Nanobody variants against the ribonuclease VapC

The target is ribonuclease VapC from Nevskiaceae; the sequence used may be one domain of it.

Target sequence: MKYLLDSNIVVAAIKGRLPVAVRLSSMRPGDIAVPIIAKMEAEMALRADTRAQNRYGKLLREFFANVRVLDFGAAEAQHAITLGGYQRQGGGAPMDNYNLLVAATALAHQLVLVTDDTLAFADVPGLDVENWLRAAV

Starting binder, a nanobody: QVQLQESGGGLVQAGGSLRLSCAASGSIGTIIWAGWYRQAPGKQREFVAISTVDGPEYAGSVKGRFTISRDNAKNTVYLQMNSLEPEDTAVYYCNVLRAVRSYWGQGTQVTVSA

In silico complex, binder last:
Amino acid sequence: MKYLLDSNIVVAAIKGRLPVAVRLSSMRPGDIAVPIIAKMEAEMALRADTRAQNRYGKLLREFFANVRVLDFGAAEAQHAITLGGYQRQGGGAPMDNYNLLVAATALAHQLVLVTDDTLAFADVPGLDVENWLRAAV
Amino acid sequence: QVQLQESGGGLVQAGGSLRLSCAASGSIGTIIWAGWYRQAPGKQREFVAISTVDGPEYAGSVKGRFTISRDNAKNTVYLQMNSLEPEDTAVYYCNVLRAVRSYWGQGTQVTVSA
Repeated sequence: MKYLLDSNIVVAAIKGRLPVAVRLSSMRPGDIAVPIIAKMEAEMALRADTRAQNRYGKLLREFFANVRVLDFGAAEAQHAITLGGYQRQGGGAPMDNYNLLVAATALAHQLVLVTDDTLAFADVPGLDVENWLRAAV
Repeated sequence: QVQLQESGGGLVQAGGSLRLSCAASGSIGTIIWAGWYRQAPGKQREFVAISTVDGPEYAGSVKGRFTISRDNAKNTVYLQMNSLEPEDTAVYYCNVLRAVRSYWGQGTQVTVSA
């Protein structure tokens, strides 16, 4: 495993957004993981929109059935506690709760976080971040 | 598991047309995207066209001349190539993304003579 995909990258992949599609076409399936928080977020967004559920629902289910989904357990929680403490002490910009849990998952597994929202993670110590939506095609 | 077999390549004069086919083993209806790349001698592989749930996308160099389509009942992806130019000479590869797994065909040669 090398990369952890945020929910916005999973959605871009399902839609076949060209920069993400090209990057995925060059990778092995074992290189990719998704945090359960990003799976939850993507599926919640689909349920809020009947047109999106009809258009993307089957593709999203197939995607999650064939990718490693990383659970959020005690090791991830410890990283979230440490990061949250760092931020409460004035370290870096505040994060929303979902982003905090996604960052903690990436840190616990030593993965590169792939997201379109790179600014939300810019101040996380020890986290490598890439944006595949802005890569050259 | 998906296996891909390209066909329809060959030699054609400039201004001519070819239709490439890519037959997939397995259902392409659950495929995130299916597409075509090409590689000319001495060059890097480059994107040509993709078919996604939101419609087709094309490289700028082929837009308006090439049309991608798919027939899910036949598990087949097509590339209609019109107004061919010598610069379109390359090996054309079918590529399919099913979930997170990417599959490649062996390639089919397209040669456009002046």

Every structure and binding outcome described here is computed by a model; none has been measured in an experiment.

1. The first variant makes the swap Glu57→Tyr in CDR2 of the binder, counting residues straight along the chain. Following it, this binder is predicted to bind the target more tightly than the incumbent, here the starting design. The gain is a plain one, and the swap is carried forward. The contacts do not explain it directly: neither the old glutamate nor the new tyrosine holds a steady contact with the target. The changes appear elsewhere, where the binder's Thr30 now packs against target Glu62 and its Trp33 against target Gly16. The swap removes a negative charge and adds an aromatic ring, but nothing here shows which of these matters.

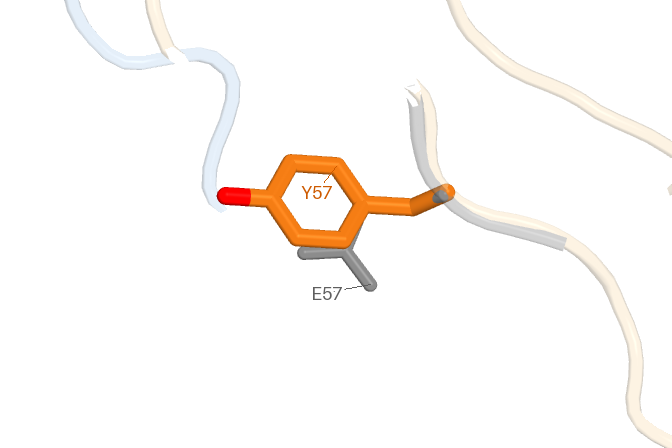
Glu57→Tyr in close-up, with the old side chain gray, the new one orange and target residues blue, though none lies close enough to be drawn. In every panel, a dashed line is a polar contact in that particular model; a bond that most other predictions lack is treated as absent in the text.

2. The next variant swaps Thr52→Tyr, also in CDR2. Versus the incumbent, it is predicted to bind far worse, so Thr52 stays. In the incumbent, the threonine side chain hydrogen-bonds to the backbone of target Lys15 and packs against target Gly16. With tyrosine, the model no longer settles on a binding arrangement it trusts, so there are no new contacts to read. A likely reason is size: a small side chain has been replaced by a large aromatic one where the binder sits close to the target's backbone.

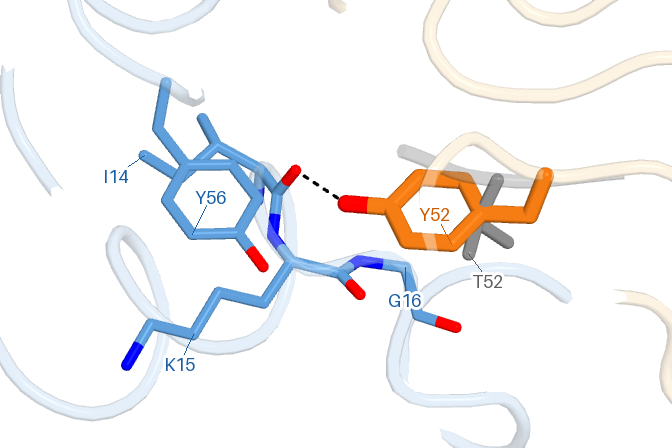
Thr52→Tyr in close-up, with target residues Ile14, Lys15, Gly16 and Tyr56.

3. Entry Thr52→Asp, at the same CDR2 position — predicted effect: strongly unfavorable for binding. The incumbent is unchanged. The contacts at stake are the same, the hydrogen bond to the Lys15 backbone and the packing on Gly16, and again the model gives no reliable placement for the new side chain. Aspartate is close to threonine in size, so bulk cannot be the explanation this time. The added negative charge, or the loss of threonine's hydroxyl and methyl groups, is a more plausible one.

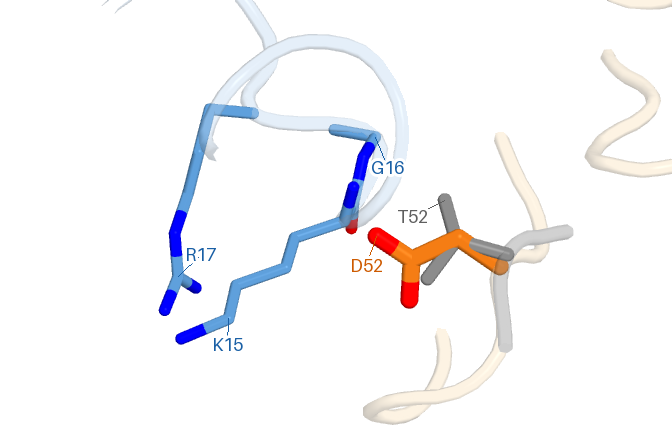
Thr52→Asp in close-up, with target residues Lys15, Gly16 and Arg17.

4. This variant swaps Asp54→Ser, two positions further along CDR2. Following the swap, the binder is predicted to bind the target much less tightly than the incumbent, and Asp54 is kept. The aspartate forms a salt bridge with target Arg55, and it also hydrogen-bonds to and packs against target Tyr56. Once serine replaces it, the predicted complex loses its confident arrangement. Serine is polar but uncharged, so it cannot form a salt bridge with the arginine, and that is probably a large part of the loss.

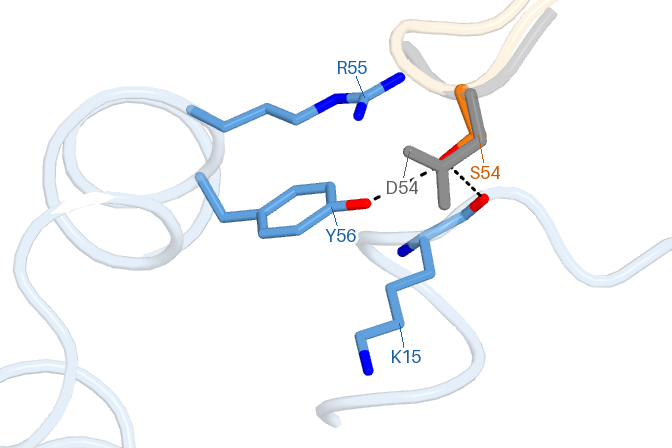
Asp54→Ser in close-up, with target residues Lys15, Arg55 and Tyr56.

5. Here the swap is Ser102→Arg, in CDR3. Versus the incumbent, this variant is predicted to bind far worse, and it is set aside. The serine side chain hydrogen-bonds to the backbone of target Ser25 and packs against that same residue. For the arginine, the model offers no dependable position. Arginine is much longer than serine and carries a positive charge, so it probably does not fit where a small side chain sat against the target.

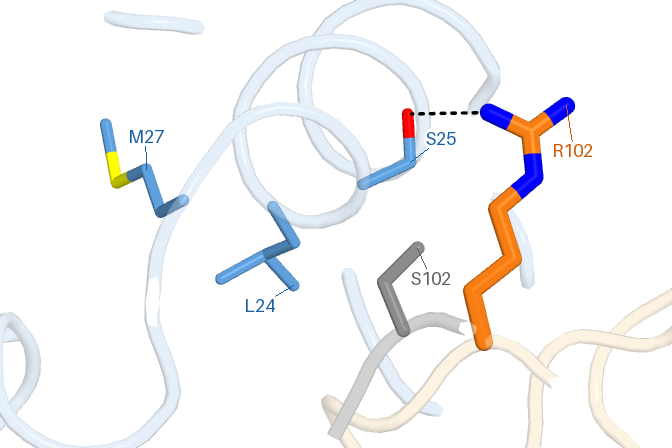
Ser102→Arg in close-up, with target residues Leu24, Ser25 and Met27.

6. Entry Ala99→Phe, in the middle of CDR3 — predicted effect: strongly unfavorable for binding. The alanine remains in the incumbent. Its small side chain packs against target Asn66, while the phenylalanine has no trustworthy placement in the model. The likeliest reason is again bulk, since an aromatic ring needs far more room than a single methyl group.

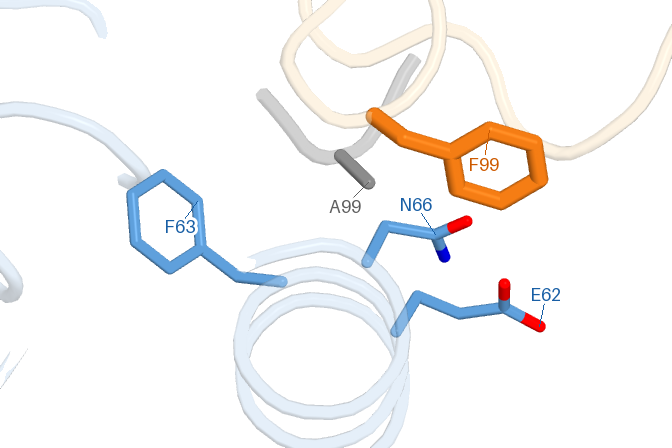
Ala99→Phe in close-up, with target residues Glu62, Phe63 and Asn66.

7. The neighboring CDR3 residue is trimmed in this variant, with the swap Val100→Ala. Following it, the binder is predicted to bind the target more tightly than the incumbent, by a plain margin, and Ala100 is carried forward. The valine packs against target Pro29, Phe63 and Val67; the alanine gives up Pro29, keeps the other two and adds Asn66. Elsewhere, the binder's Thr52 loses its packing on Gly16, and Ser102 loses its hydrogen bond to the Ser25 backbone. That tally does not account for a gain. Relief of crowding by the smaller side chain is possible, but it is only an inference.

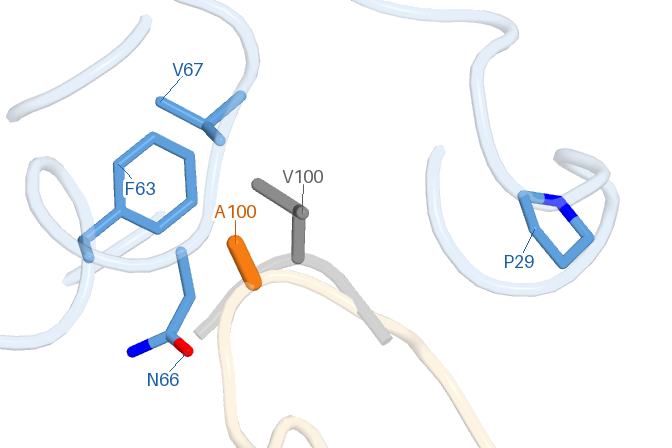
Val100→Ala in close-up, with target residues Pro29, Phe63, Asn66 and Val67.

8. Position 102 in CDR3 returns with a different swap, Ser102→Tyr. Versus the incumbent, this variant is predicted to bind far worse, and the serine stays. This time the model does place the new side chain: the serine packs against target Ser25, and the tyrosine packs against both Ser25 and Leu24. Thr52 also regains its contact with Gly16, while the binder's Arg101 loses its packing on target Pro29. More contact at the swapped position therefore does not mean better predicted binding. Tyrosine and arginine are both much larger than serine, so limited space would fit both results.

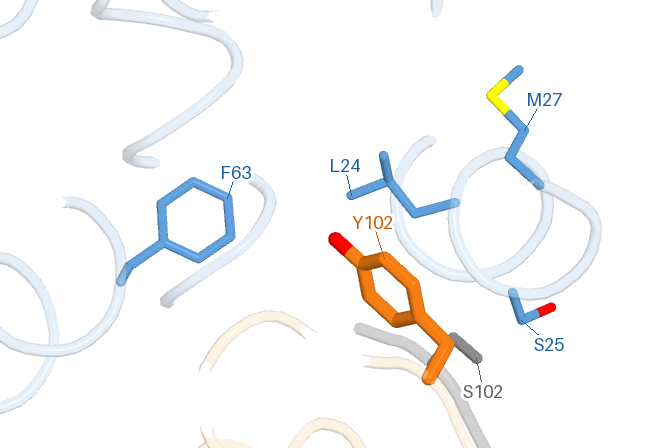
Ser102→Tyr in close-up, with target residues Leu24, Ser25, Met27 and Phe63.

9. Entry Leu97→Ser, near the start of CDR3 — predicted effect: unfavorable for binding, by a plain margin. Leu97 is retained. The leucine makes only slight contact with target Ala13, and the serine makes no steady contact at all. Other parts of the binder shift both ways. Thr30 gains packing on Lys58, Ile32 gains packing on Glu62, and Thr52 gains a hydrogen bond to the Lys15 backbone, but Ala99 loses Asn66, and Ala100 loses both Phe63 and Asn66. Exchanging a greasy side chain for a small polar one probably weakens the packing in this region.

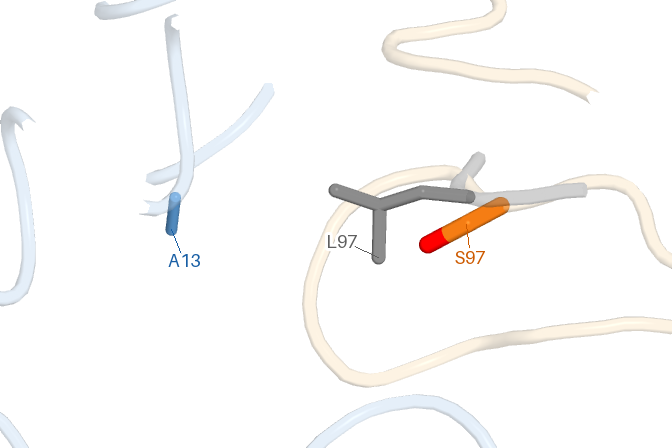
Leu97→Ser in close-up, with target residue Ala13.

10. Three swaps come together in this variant: Ile32→Met and Trp33→Glu in CDR1, and Leu97→Gln in CDR3. Following them, the binder is predicted to bind the target much less tightly than the incumbent, and none is kept. In the incumbent, Ile32 packs against target Ile14 and Phe63. Trp33 hydrogen-bonds to the Ala13 backbone and packs against Gly16 and Ala21, and Leu97 lightly contacts Ala13. The model places none of the three replacements with confidence. Putting a charged glutamate where an aromatic ring packed may well be costly, but the swaps were not separated, so the blame cannot be assigned.

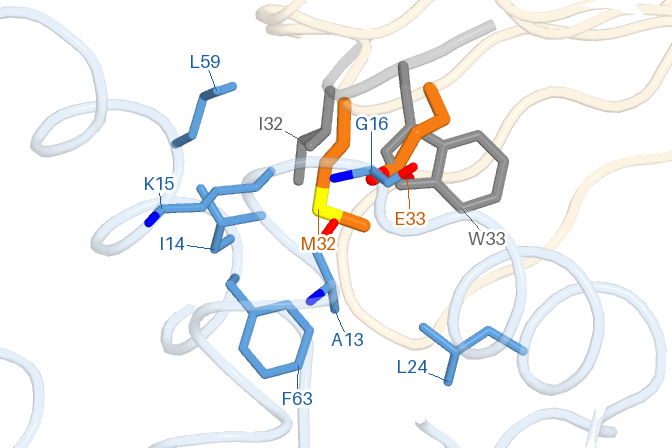
Trp33→Glu and Ile32→Met in close-up, with target residues Ala13, Ile14, Lys15, Gly16, Leu24, Leu59 and Phe63.

11. The swap here is Thr30→Asn, in CDR1. Versus the incumbent, this variant is predicted to bind about equally well, so Thr30 stays. The threonine packs against target Glu62. The asparagine does too, and it adds hydrogen bonds to Glu62 from both its backbone and its side chain. Trp33 also gains packing on Leu24, and Thr52 on Gly16. These extra contacts bring no predicted benefit, and the model does not show why.

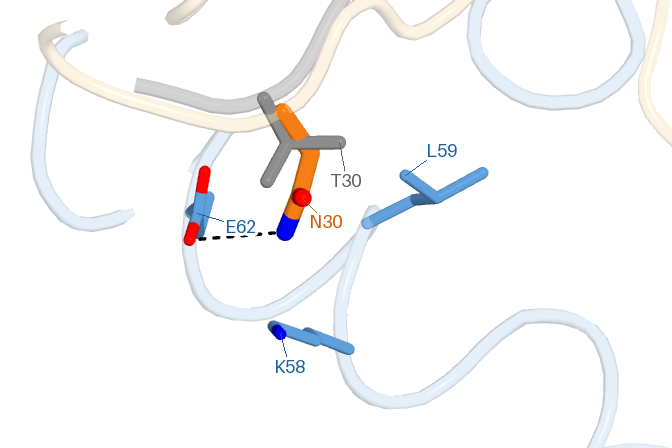
Thr30→Asn in close-up, with target residues Lys58, Leu59 and Glu62.

12. Entry Leu97→Phe, back in CDR3 — predicted effect: favorable for binding, by a plain margin. Phe97 joins the incumbent. Where the leucine only grazed target Ala13, the phenylalanine packs against Leu24 and Phe63. Thr30 also gains Lys58, Trp33 gains Leu24, and Thr52 gains a hydrogen bond to the Lys15 backbone. A larger, aromatic, greasy side chain suits these two greasy target residues, which probably contributes to the gain and agrees with the loss seen for serine here.

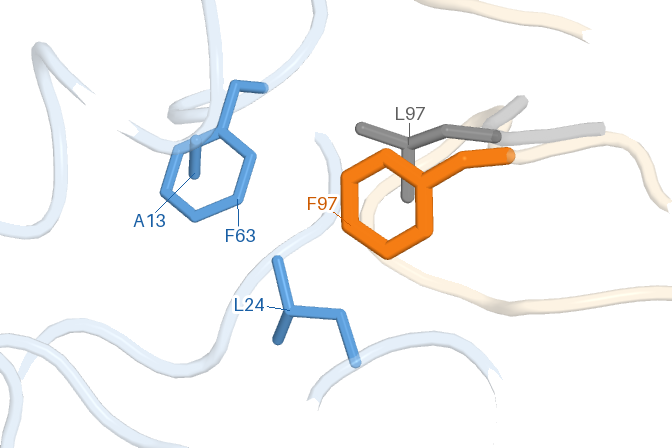
Leu97→Phe in close-up, with target residues Ala13, Leu24 and Phe63.

13. This variant swaps Gly29→Leu in CDR1. Following the swap, the binder is predicted to bind the target about as tightly as the incumbent, and Gly29 is kept. The glycine makes no steady contact, and the leucine only lightly meets target Glu62 and Asn66. Next to it, Thr30 exchanges its packing on Lys58 for packing on Leu59. Both residues the leucine reaches are polar, so a greasy side chain probably has little to gain from them.

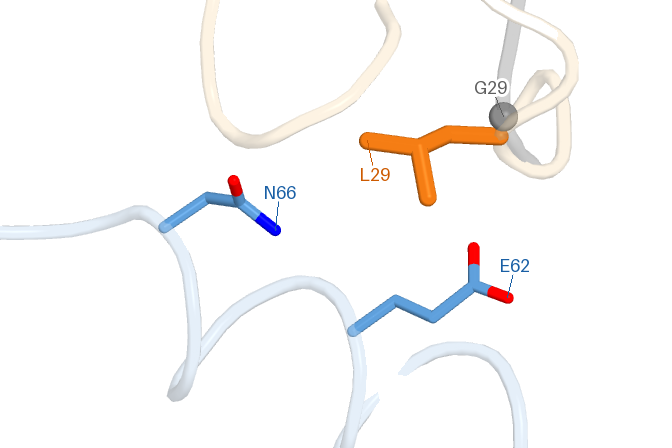
Gly29→Leu in close-up, with target residues Glu62 and Asn66.

14. Trp33→Phe, in CDR1, replaces one aromatic residue with another. Versus the incumbent, this variant is predicted to bind about equally well, so the tryptophan stays. Phenylalanine keeps the packing on target Gly16, Ala21 and Leu24 but loses tryptophan's hydrogen bond to the Ala13 backbone. The retained aromatic packing probably matters more here than that one hydrogen bond.

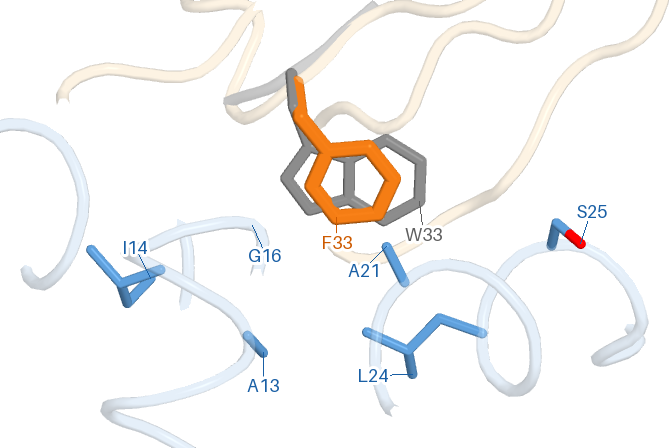
Trp33→Phe in close-up, with target residues Ala13, Ile14, Gly16, Ala21, Leu24 and Ser25.

15. Entry Gly29→Leu with Thr30→Ser, both in CDR1, and Arg98→Ile in CDR3 — predicted effect: favorable for binding, by a plain margin. All three swaps are carried forward. Leu29 now packs against target Glu62. Thr30 had packed against Lys58 and Glu62, whereas Ser30 hydrogen-bonds to Glu62 through both backbone and side chain. Neither Arg98 nor Ile98 holds a steady contact. Ile32 exchanges Phe63 for Leu59, and Val53 loses Leu59. Gly29→Leu alone was neutral, and Thr30→Asn made similar hydrogen bonds without benefit, so the contacts do not reveal the source of the gain.

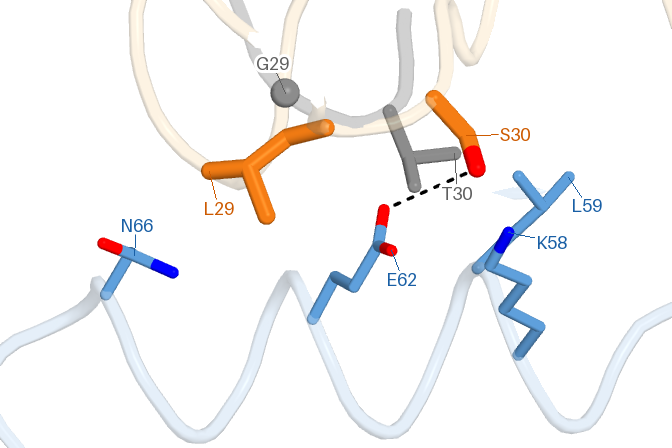
Thr30→Ser and Gly29→Leu in close-up, with target residues Lys58, Leu59, Glu62 and Asn66.

16. Trp33→Phe is tried again, now on the updated incumbent. Following the swap, the binder is predicted to bind the target about as tightly as before, and Trp33 is kept. Phenylalanine again holds Gly16, Ala21 and Leu24, while the hydrogen bond to the Ala13 backbone and the packing on Ser25 are lost. As before, an aromatic ring of either kind appears to be enough.

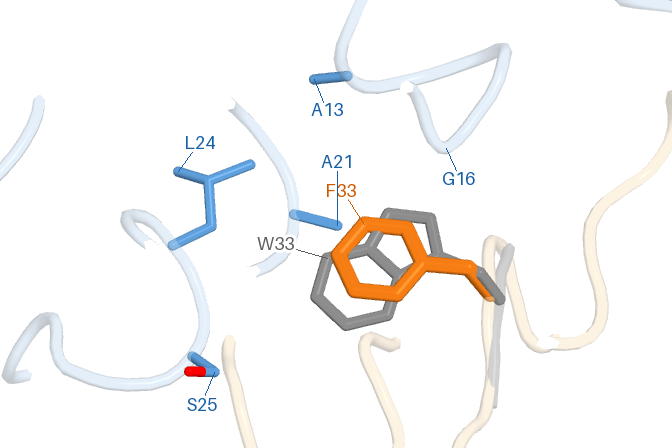
Trp33→Phe in close-up, with target residues Ala13, Gly16, Ala21, Leu24 and Ser25.

The overall best is the incumbent set by variant 15. It carries Gly29→Leu, Thr30→Ser, Glu57→Tyr, Leu97→Phe, Arg98→Ile and Val100→Ala, and it is predicted to bind far better than the starting design.

Final binder: QVQLQESGGGLVQAGGSLRLSCAASGSILSIIWAGWYRQAPGKQREFVAISTVDGPYYAGSVKGRFTISRDNAKNTVYLQMNSLEPEDTAVYYCNVFIAARSYWGQGTQVTVSA

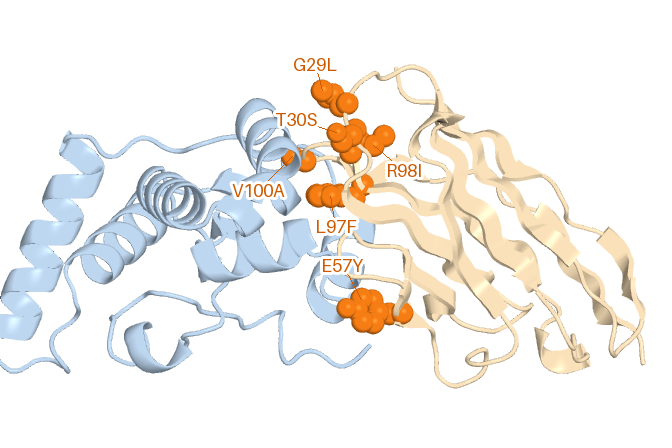
The whole final complex, with the target pale blue, the binder pale orange and the side chains that differ from the start shown as orange spheres.

What this target wants from a binder, as far as the predictions go, is a few exact polar contacts around a greasy, closely packed center. They favor an acid at position 54, facing target Arg55 and Tyr56, and threonine at 52, beside Lys15 and Gly16. They favor small residues along CDR3: serine at 102 against Ser25, and alanine at 99 and 100 near Phe63 and Asn66. Position 97 does best with a large aromatic side chain packing on Leu24 and Phe63, and position 33 accepts either tryptophan or phenylalanine. Tyrosine is favored over glutamate at 57, for reasons the contacts leave open. The gain from changing 29, 30 and 98 belongs to the set, not to any one of them.

The predictions advise against bulk at 52, 99 or 102, against aspartate at 52, against losing the acid at 54, and against serine at 97. A charge at 33 is a suspected problem, though it was only tried alongside other swaps. Added contacts are a weak guide on their own: tyrosine at 102 gained one and was still predicted to bind far worse.